Engineer: A tyrosine sits in a loop of our target, a DUF1934 domain-containing protein from Bacillales. How does our 89-residue minibinder meet it?

The target sequence is: MSEESIPVHVSMQTQVEQAGEQKRIAVSGYGEVVQKTESTYVTFTEELEDIGDVKTIIKIQSGGLTVLRNGAVSMRQVYTKGEETEGSYETPYAKFQTLAKTEDVKVQWYENSDLLGKLTFVYDLELQGQLAGHYEVEIKIKEEKQ

The starting binder is: MTEKQKEVLEKAKKTDEELFSNPEYAKPLDSEKLQIQEGKGPKGQPRYAFIAIYKLELILYVADEDENGNITVKLFRPNDFGTLKEIKN

Predicted starting complex, target first:
Amino acid sequence: MSEESIPVHVSMQTQVEQAGEQKRIAVSGYGEVVQKTESTYVTFTEELEDIGDVKTIIKIQSGGLTVLRNGAVSMRQVYTKGEETEGSYETPYAKFQTLAKTEDVKVQWYENSDLLGKLTFVYDLELQGQLAGHYEVEIKIKEEKQ
Amino acid sequence: MTEKQKEVLEKAKKTDEELFSNPEYAKPLDSEKLQIQEGKGPKGQPRYAFIAIYKLELILYVADEDENGNITVKLFRPNDFGTLKEIKN
Repeated sequence: MSEESIPVHVSMQTQVEQAGEQKRIAVSGYGEVVQKTESTYVTFTEELEDIGDVKTIIKIQSGGLTVLRNGAVSMRQVYTKGEETEGSYETPYAKFQTLAKTEDVKVQWYENSDLLGKLTFVYDLELQGQLAGHYEVEIKIKEEKQ
Repeated sequence: MTEKQKEVLEKAKKTDEELFSNPEYAKPLDSEKLQIQEGKGPKGQPRYAFIAIYKLELILYVADEDENGNITVKLFRPNDFGTLKEIKN
């Protein structure tokens, strides 16, 4: 069975709060959306000249999201509304355990729009039992037309 | 916490102070909350690793033990793009 891919530009904006401090993280890249029977995969790559590429894969299915990021540091984290889910944060030196306490996950798809979809998820993240912060993520997926 | 892990933490505190000239930015290294992982480095040497978080700062500490029992610690800051950069003077 042939699975068609849609070329996209993906932007990810993350708001992080911890101990009264706030930070905003913005990343983007080109990639693809592939729809399968029970899931949708969104991939994109950030090209960082002196550091190397970071590849992100987002698996979207009923009930939640799975995010994989692969670079010099790799992570895998499941986000399921109202649940606490374990993940991993792997470095060249050691692998560490994460725990995401997810408040909300929203997936929106649009018709007849260059903006194909928008993902939002809100969670608290612990890394090896230490609070890393409160995260609010927005991902916008725009069709890359030739 | 083992006696060796306490030695690793002590050396990590000294290295942290050497790399951060302003003590207000030094990370609190609280032994009761740290989970030190033990392993081996590429030459088979004992290696100790842990993460400490202070506010929005995440620092990875990697300690290597040489054949004479000397501990050397390196600090790394992951950037927001999934990479790891060593902190140096």

Analyst: That is target Tyr93, surrounded by binder Arg47, Val62, Phe76 and Leu84. The binder's strands also cover target Tyr89, Phe96 and Leu127. All structures and binding changes here are computed, not measured. Each variant is built on, and compared with, the best design so far.

Engineer: How would you describe the impact of the binder replacements L56I and L60Y?

Analyst: Negative, the predictions say. Binder loop residue Leu56 lies against target residues 16–18 and 21–23, whereas isoleucine only grazes Glu21 and Lys23. Binder Tyr60 adds a hydrogen bond to target Thr91, but backbone bonds to target Gln130 disappear. Either replacement could be responsible.

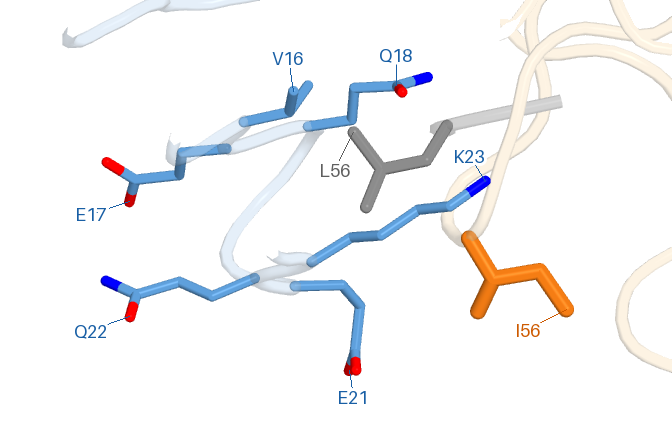
L56I beside target Val16, Glu21 and Lys23, with the old side chain gray, the new one orange and target residues blue. Only one of the repeated predictions is pictured each time, with dashes for its possible hydrogen bonds; the text follows the consensus of the predictions, so the two can differ.

Engineer: What is the expected affinity change for N79S with D80L?

Analyst: A predicted increase, so both carry forward. Binder loop position 80 trades a salt bridge with target Lys23 for packing against target Tyr89, Leu125 and Tyr135, a hydrophobic patch that plausibly suits leucine. Binder Ser79 gains a backbone hydrogen bond to that Tyr89, so the credit may be shared.

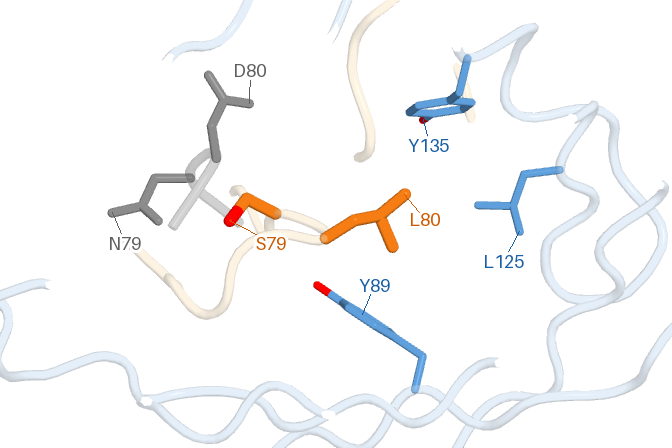
D80L and N79S near target Tyr89, Leu125 and Tyr135, with the old binder laid onto the new pose.

Engineer: Do R47Y and K85W leave the target bound more firmly?

Analyst: No, far less firmly, as modelled. Binder Tyr47 keeps arginine's contact with target Tyr93 and adds a hydrogen bond to its backbone, while binder position 85 has no lasting contact either way. The contacts don't explain this loss.

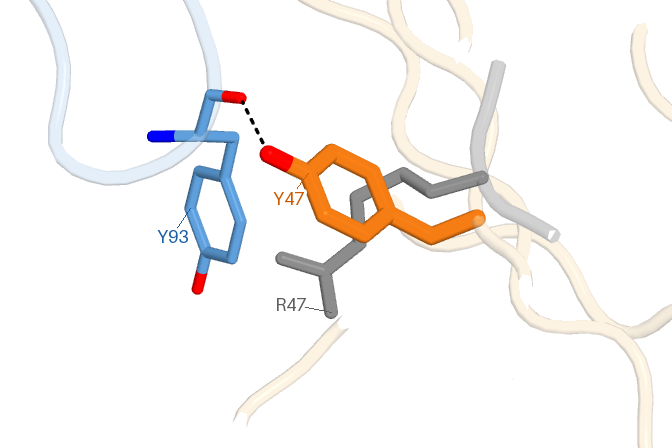
R47Y beside target Tyr93.

Engineer: How do I51F and L80D change affinity?

Analyst: They are predicted to lower it sharply. On the binder's second strand, Phe51 keeps isoleucine's target partners, Tyr89, Phe96 and Leu127. Binder Asp80 leaves the hydrophobic patch for target Ile25 and Arg69. Losing leucine's packing probably hurts, though the bulkier ring may too.

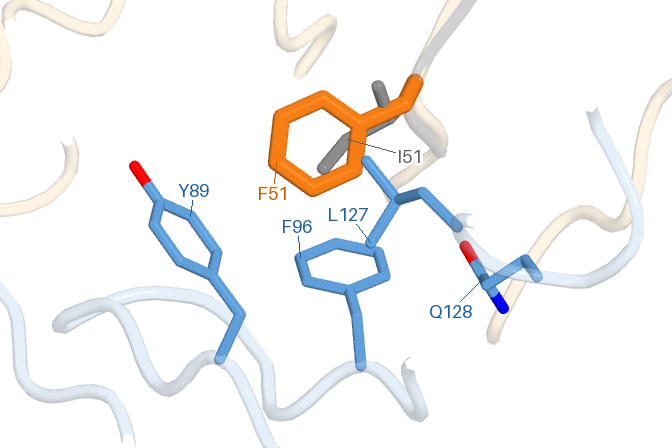
I51F among target Tyr89, Phe96 and Leu127.

Engineer: What impact do K33R and T83I have on binding?

Analyst: A negative one, by prediction. Binder position 33 only skims the target with either side chain. Binder Ile83 keeps threonine's contact with the target's own Ile51 and adds target Leu48, so the contacts offer no clear cause.

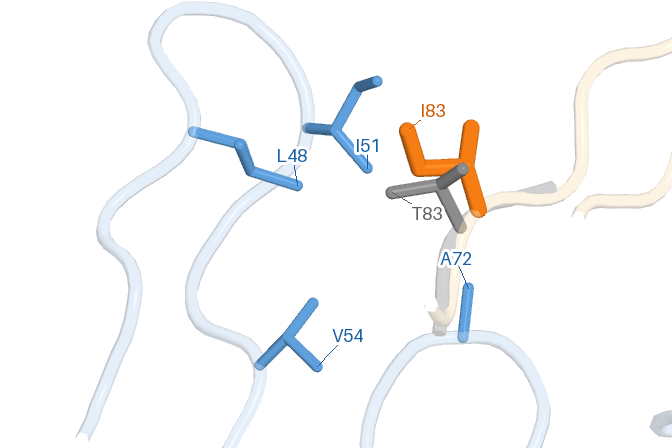
T83I near target Leu48 and Ile51.

Engineer: What affinity change is expected from Q35H, L80Q, F81E and G82Y?

Analyst: A large computed decrease. Binder His35 lacks glutamine's hydrogen bonds to target Gln128, binder Gln80 abandons the hydrophobic patch, and binder Glu81 keeps only target Ile25. Binder Tyr82 preserves glycine's backbone pairing with target Ala72 and Val73 while adding packing. No single replacement can be blamed.

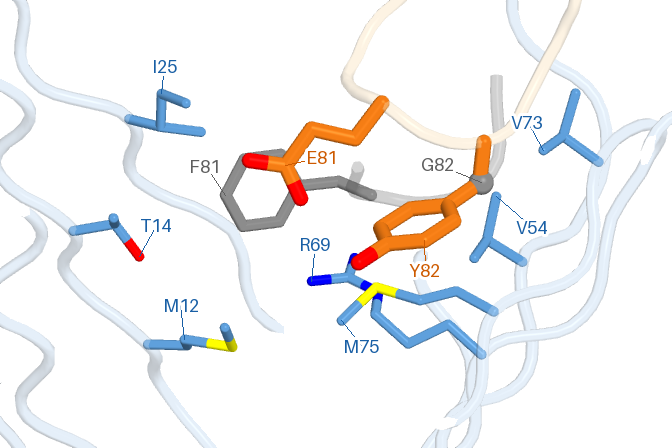
G82Y and F81E near target Ile25, Val54, Arg69 and Val73.

Engineer: I'm curious whether Q37F with L80V holds the target more firmly.

Analyst: No, less firmly, the model suggests. Binder Phe37 touches target Ala94 but loses glutamine's hydrogen bond to the target Lys95 backbone and its contact with Phe96. The shorter binder Val80 no longer reaches target Leu125. Either loss could matter.

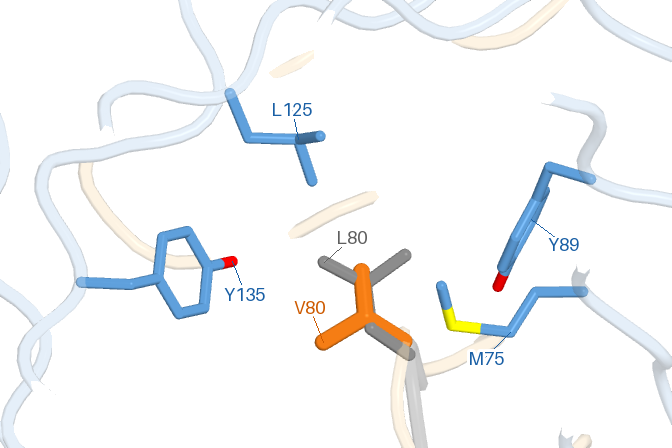
L80V near target Tyr89, Leu125 and Tyr135.

Engineer: How do Q37F, K55Q, F81W and T83F change affinity?

Analyst: They lower predicted affinity greatly. Binder Trp81 adds target Tyr135, and binder Phe83 stays on target Ile51. However, binder Gln55 cannot keep lysine's salt bridge to target Glu21, and binder Phe37 again forfeits the Lys95 bond. Extra aromatic surface apparently doesn't compensate.

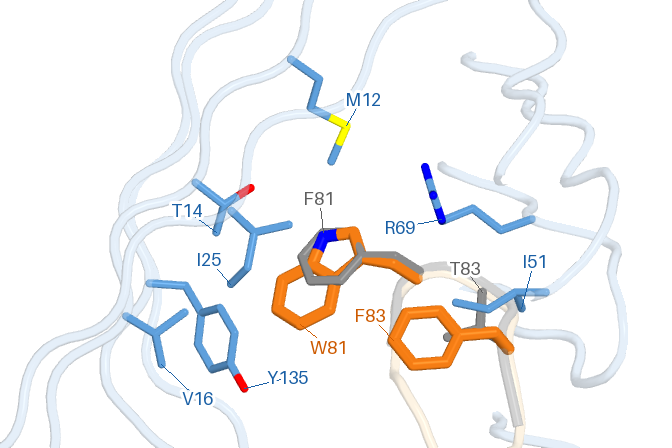
F81W and T83F near target Ile25, Ile51, Arg69 and Tyr135.

Engineer: How would you describe the impact of A49K with F81Y?

Analyst: Negative, according to the model. Binder Lys49 rests on target Ala94, which alanine only brushed, and binder Tyr81 loses phenylalanine's contact with target Thr14. A charge beside that nonpolar alanine may be costly, but its effect isn't isolated.

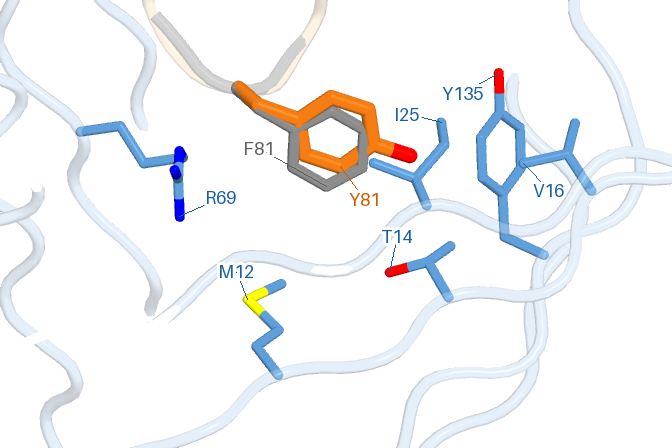
F81Y near target Thr14, Ile25 and Arg69.

Engineer: What is the expected affinity change for A49V, F50L, L56M and K85R?

Analyst: None to speak of is predicted, so they aren't kept. Binder Met56 retains all of leucine's partners, suggesting another long hydrophobic chain fits. Binder Val49 gains packing against target Tyr93 and Ala94, while binder Leu50 and Arg85 make no lasting contact.

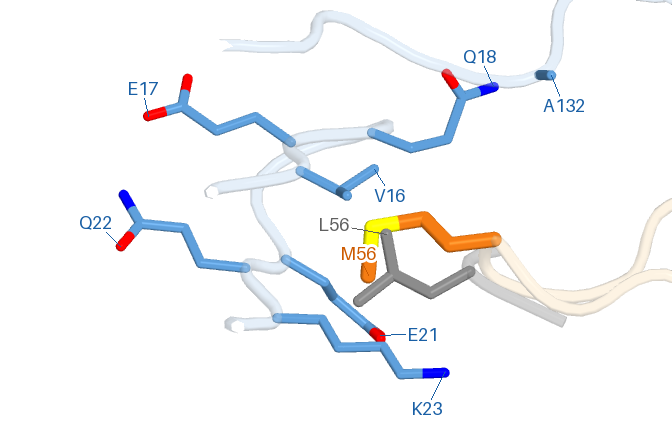
L56M beside target Val16, Gln18, Glu21 and Lys23.

Engineer: Is the target bound more firmly with S21G, N22D, Q37V and K74R?

Analyst: Yes, more firmly in the prediction, and all four carry forward. On the binder's first strand, Val37 gives up glutamine's hydrogen bond and sits against target Ala94 and Phe96, which may suit a compact hydrophobic group. Binder Arg74 just reaches target Tyr93, and binder positions 21 and 22 stay off the interface. Valine is a plausible but unproven cause.

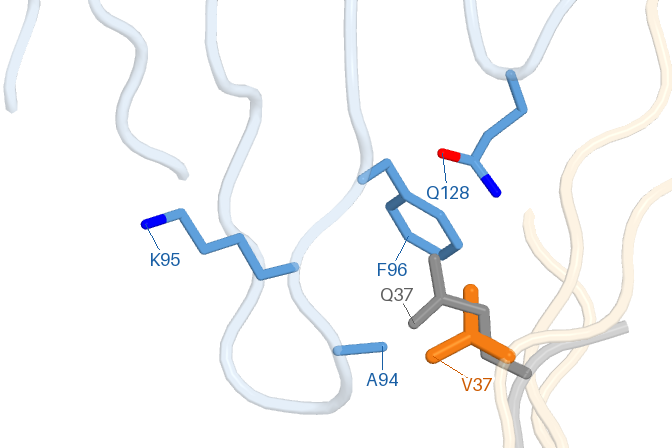
Q37V near target Ala94, Lys95 and Phe96.

Engineer: How do P78A and F81E change affinity?

Analyst: They raise modelled affinity, and both are kept. Binder Ala78 loses most of proline's contact with target Tyr89, and binder Glu81 keeps target Ile25 but releases Thr14 and Arg69. Those losses don't explain a gain, though a new hydrogen bond from binder Arg74 to target Tyr93 may contribute.

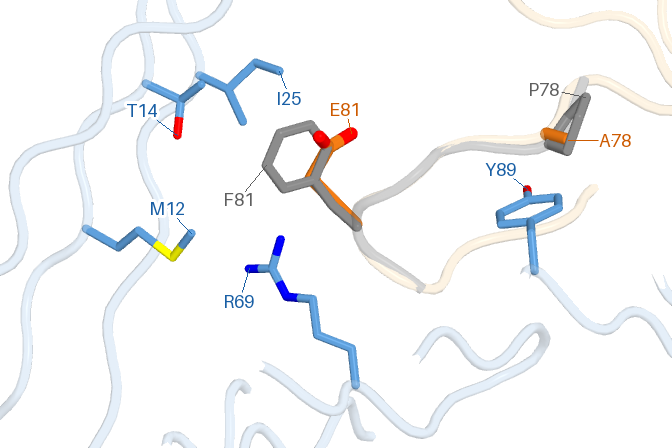
F81E and P78A near target Ile25, Arg69 and Tyr89.

Engineer: What is the impact of R47Q, I51F, R74K and S79V?

Analyst: Strongly negative, as computed. Binder Lys74 loses arginine's hydrogen bond and packing with target Tyr93, while the other three keep their predecessors' contacts. Both variants carrying binder Phe51 drop steeply, hinting that its ring fits poorly, though neither changes it alone.

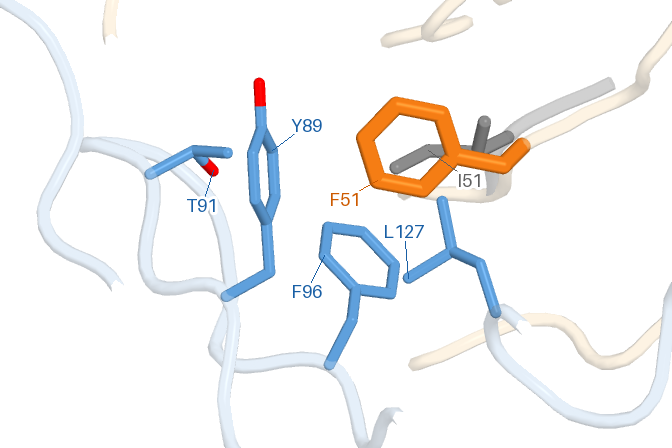
I51F among target Tyr89, Thr91, Phe96 and Leu127.

Engineer: What affinity change should we expect from V37F, I51N, L60H and S79Y?

Analyst: A large predicted decrease. Binder Asn51 and His60 form hydrogen bonds to target Gln128 and Thr91 but lose target Tyr89 and Tyr93, respectively. Polar groups may suit this aromatic surface badly. Binder Phe37 also packs less than valine, and binder Tyr79 loses the backbone bond to target Tyr89.

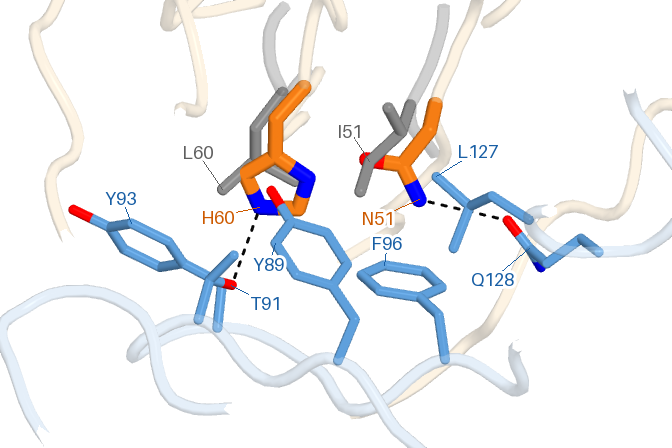
I51N and L60H near target Tyr89, Thr91, Tyr93 and Gln128.

Engineer: Do A52H and L56A give a firmer hold than the best design so far?

Analyst: No, a weaker hold is predicted. Binder position 52 grazes target Gln130 either way. Binder Ala56 makes backbone bonds to target Gln18 and Lys23 but loses leucine's broad packing, the likelier cause.

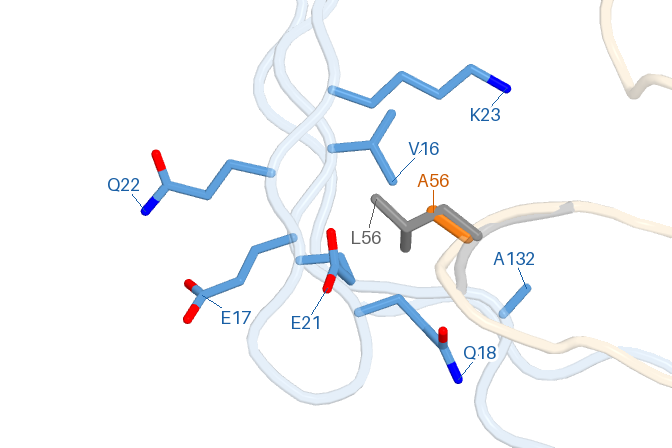
L56A beside target Val16, Gln18 and Lys23.

Engineer: How do L60M and V62I change affinity?

Analyst: They leave it about unchanged in the model, and aren't kept. On the binder's third strand, Met60 still covers target Thr91, Tyr93 and Phe96, and binder Ile62 still meets Tyr93. Similar hydrophobic side chains seem interchangeable here.

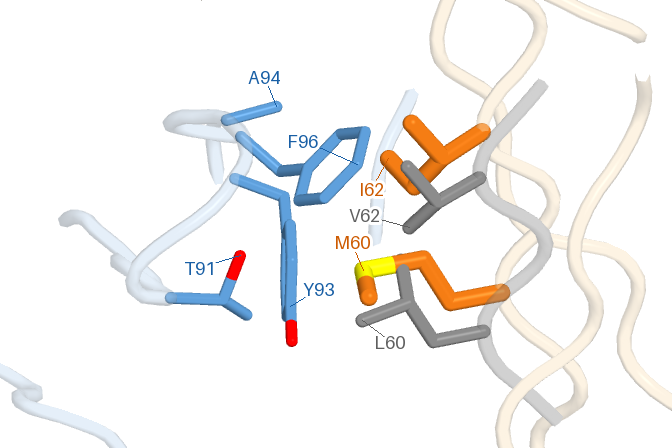
L60M and V62I near target Thr91, Tyr93 and Phe96.

Engineer: How would you describe the impact of K33R with L80T?

Analyst: Negligible, by prediction, so neither is kept. Binder Arg33 gains a salt bridge with target Glu126 and a hydrogen bond to the Gly129 backbone. Binder Thr80 loses target Tyr89 and Leu125, but keeps Tyr135 and gains Met75 and a backbone bond to Arg69. Gains and losses may cancel.

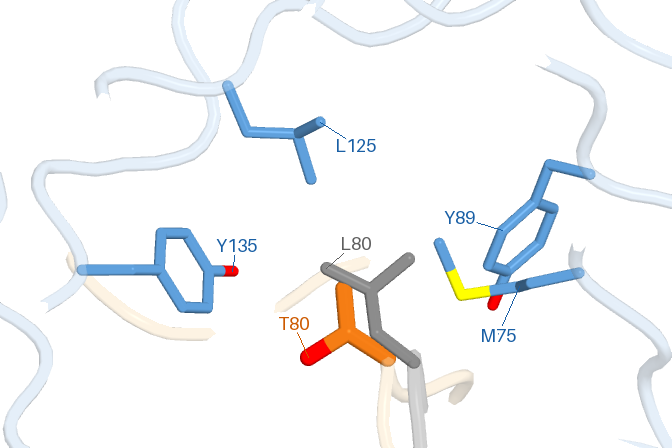
L80T near target Met75, Tyr89, Leu125 and Tyr135.

Engineer: Which design comes out best overall?

Analyst: The one carrying S21G, N22D, Q37V, K74R, P78A, N79S, D80L and F81E. It is predicted to bind far better than the start, with a confidently modelled interface.

Its sequence is: MTEKQKEVLEKAKKTDEELFGDPEYAKPLDSEKLQIVEGKGPKGQPRYAFIAIYKLELILYVADEDENGNITVRLFRASLEGTLKEIKN

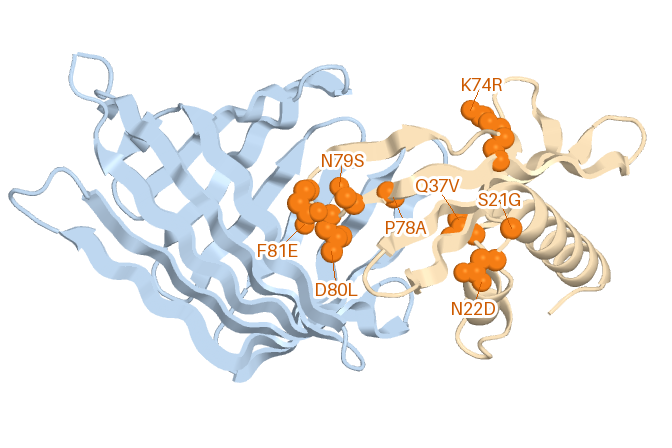
The final complex, with the target pale blue, the binder pale orange and side chains that differ from the start as orange spheres.

Engineer: So what does this target want from a binder?

Analyst: The predictions favor aliphatic side chains at binder positions 37, 51, 60 and 62, together covering target Tyr89, Tyr93, Phe96 and Leu127. In the binder's loops, they favor leucine or methionine at 56, and leucine at 80 against target Tyr89, Leu125 and Tyr135, although threonine is tolerated there alongside K33R. The best design also has binder Arg74 bonding to target Tyr93, and backbone hydrogen bonds from binder Ile51, Ser79 and Gly82.

They disfavor variants with phenylalanine at binder position 37 or 51, polar side chains at 51 and 60, isoleucine or alanine at 56, or aspartate at 80. Every replacement comes with others, so these preferences are inferences, but they point to well-fitted hydrophobic side chains rather than added bulk.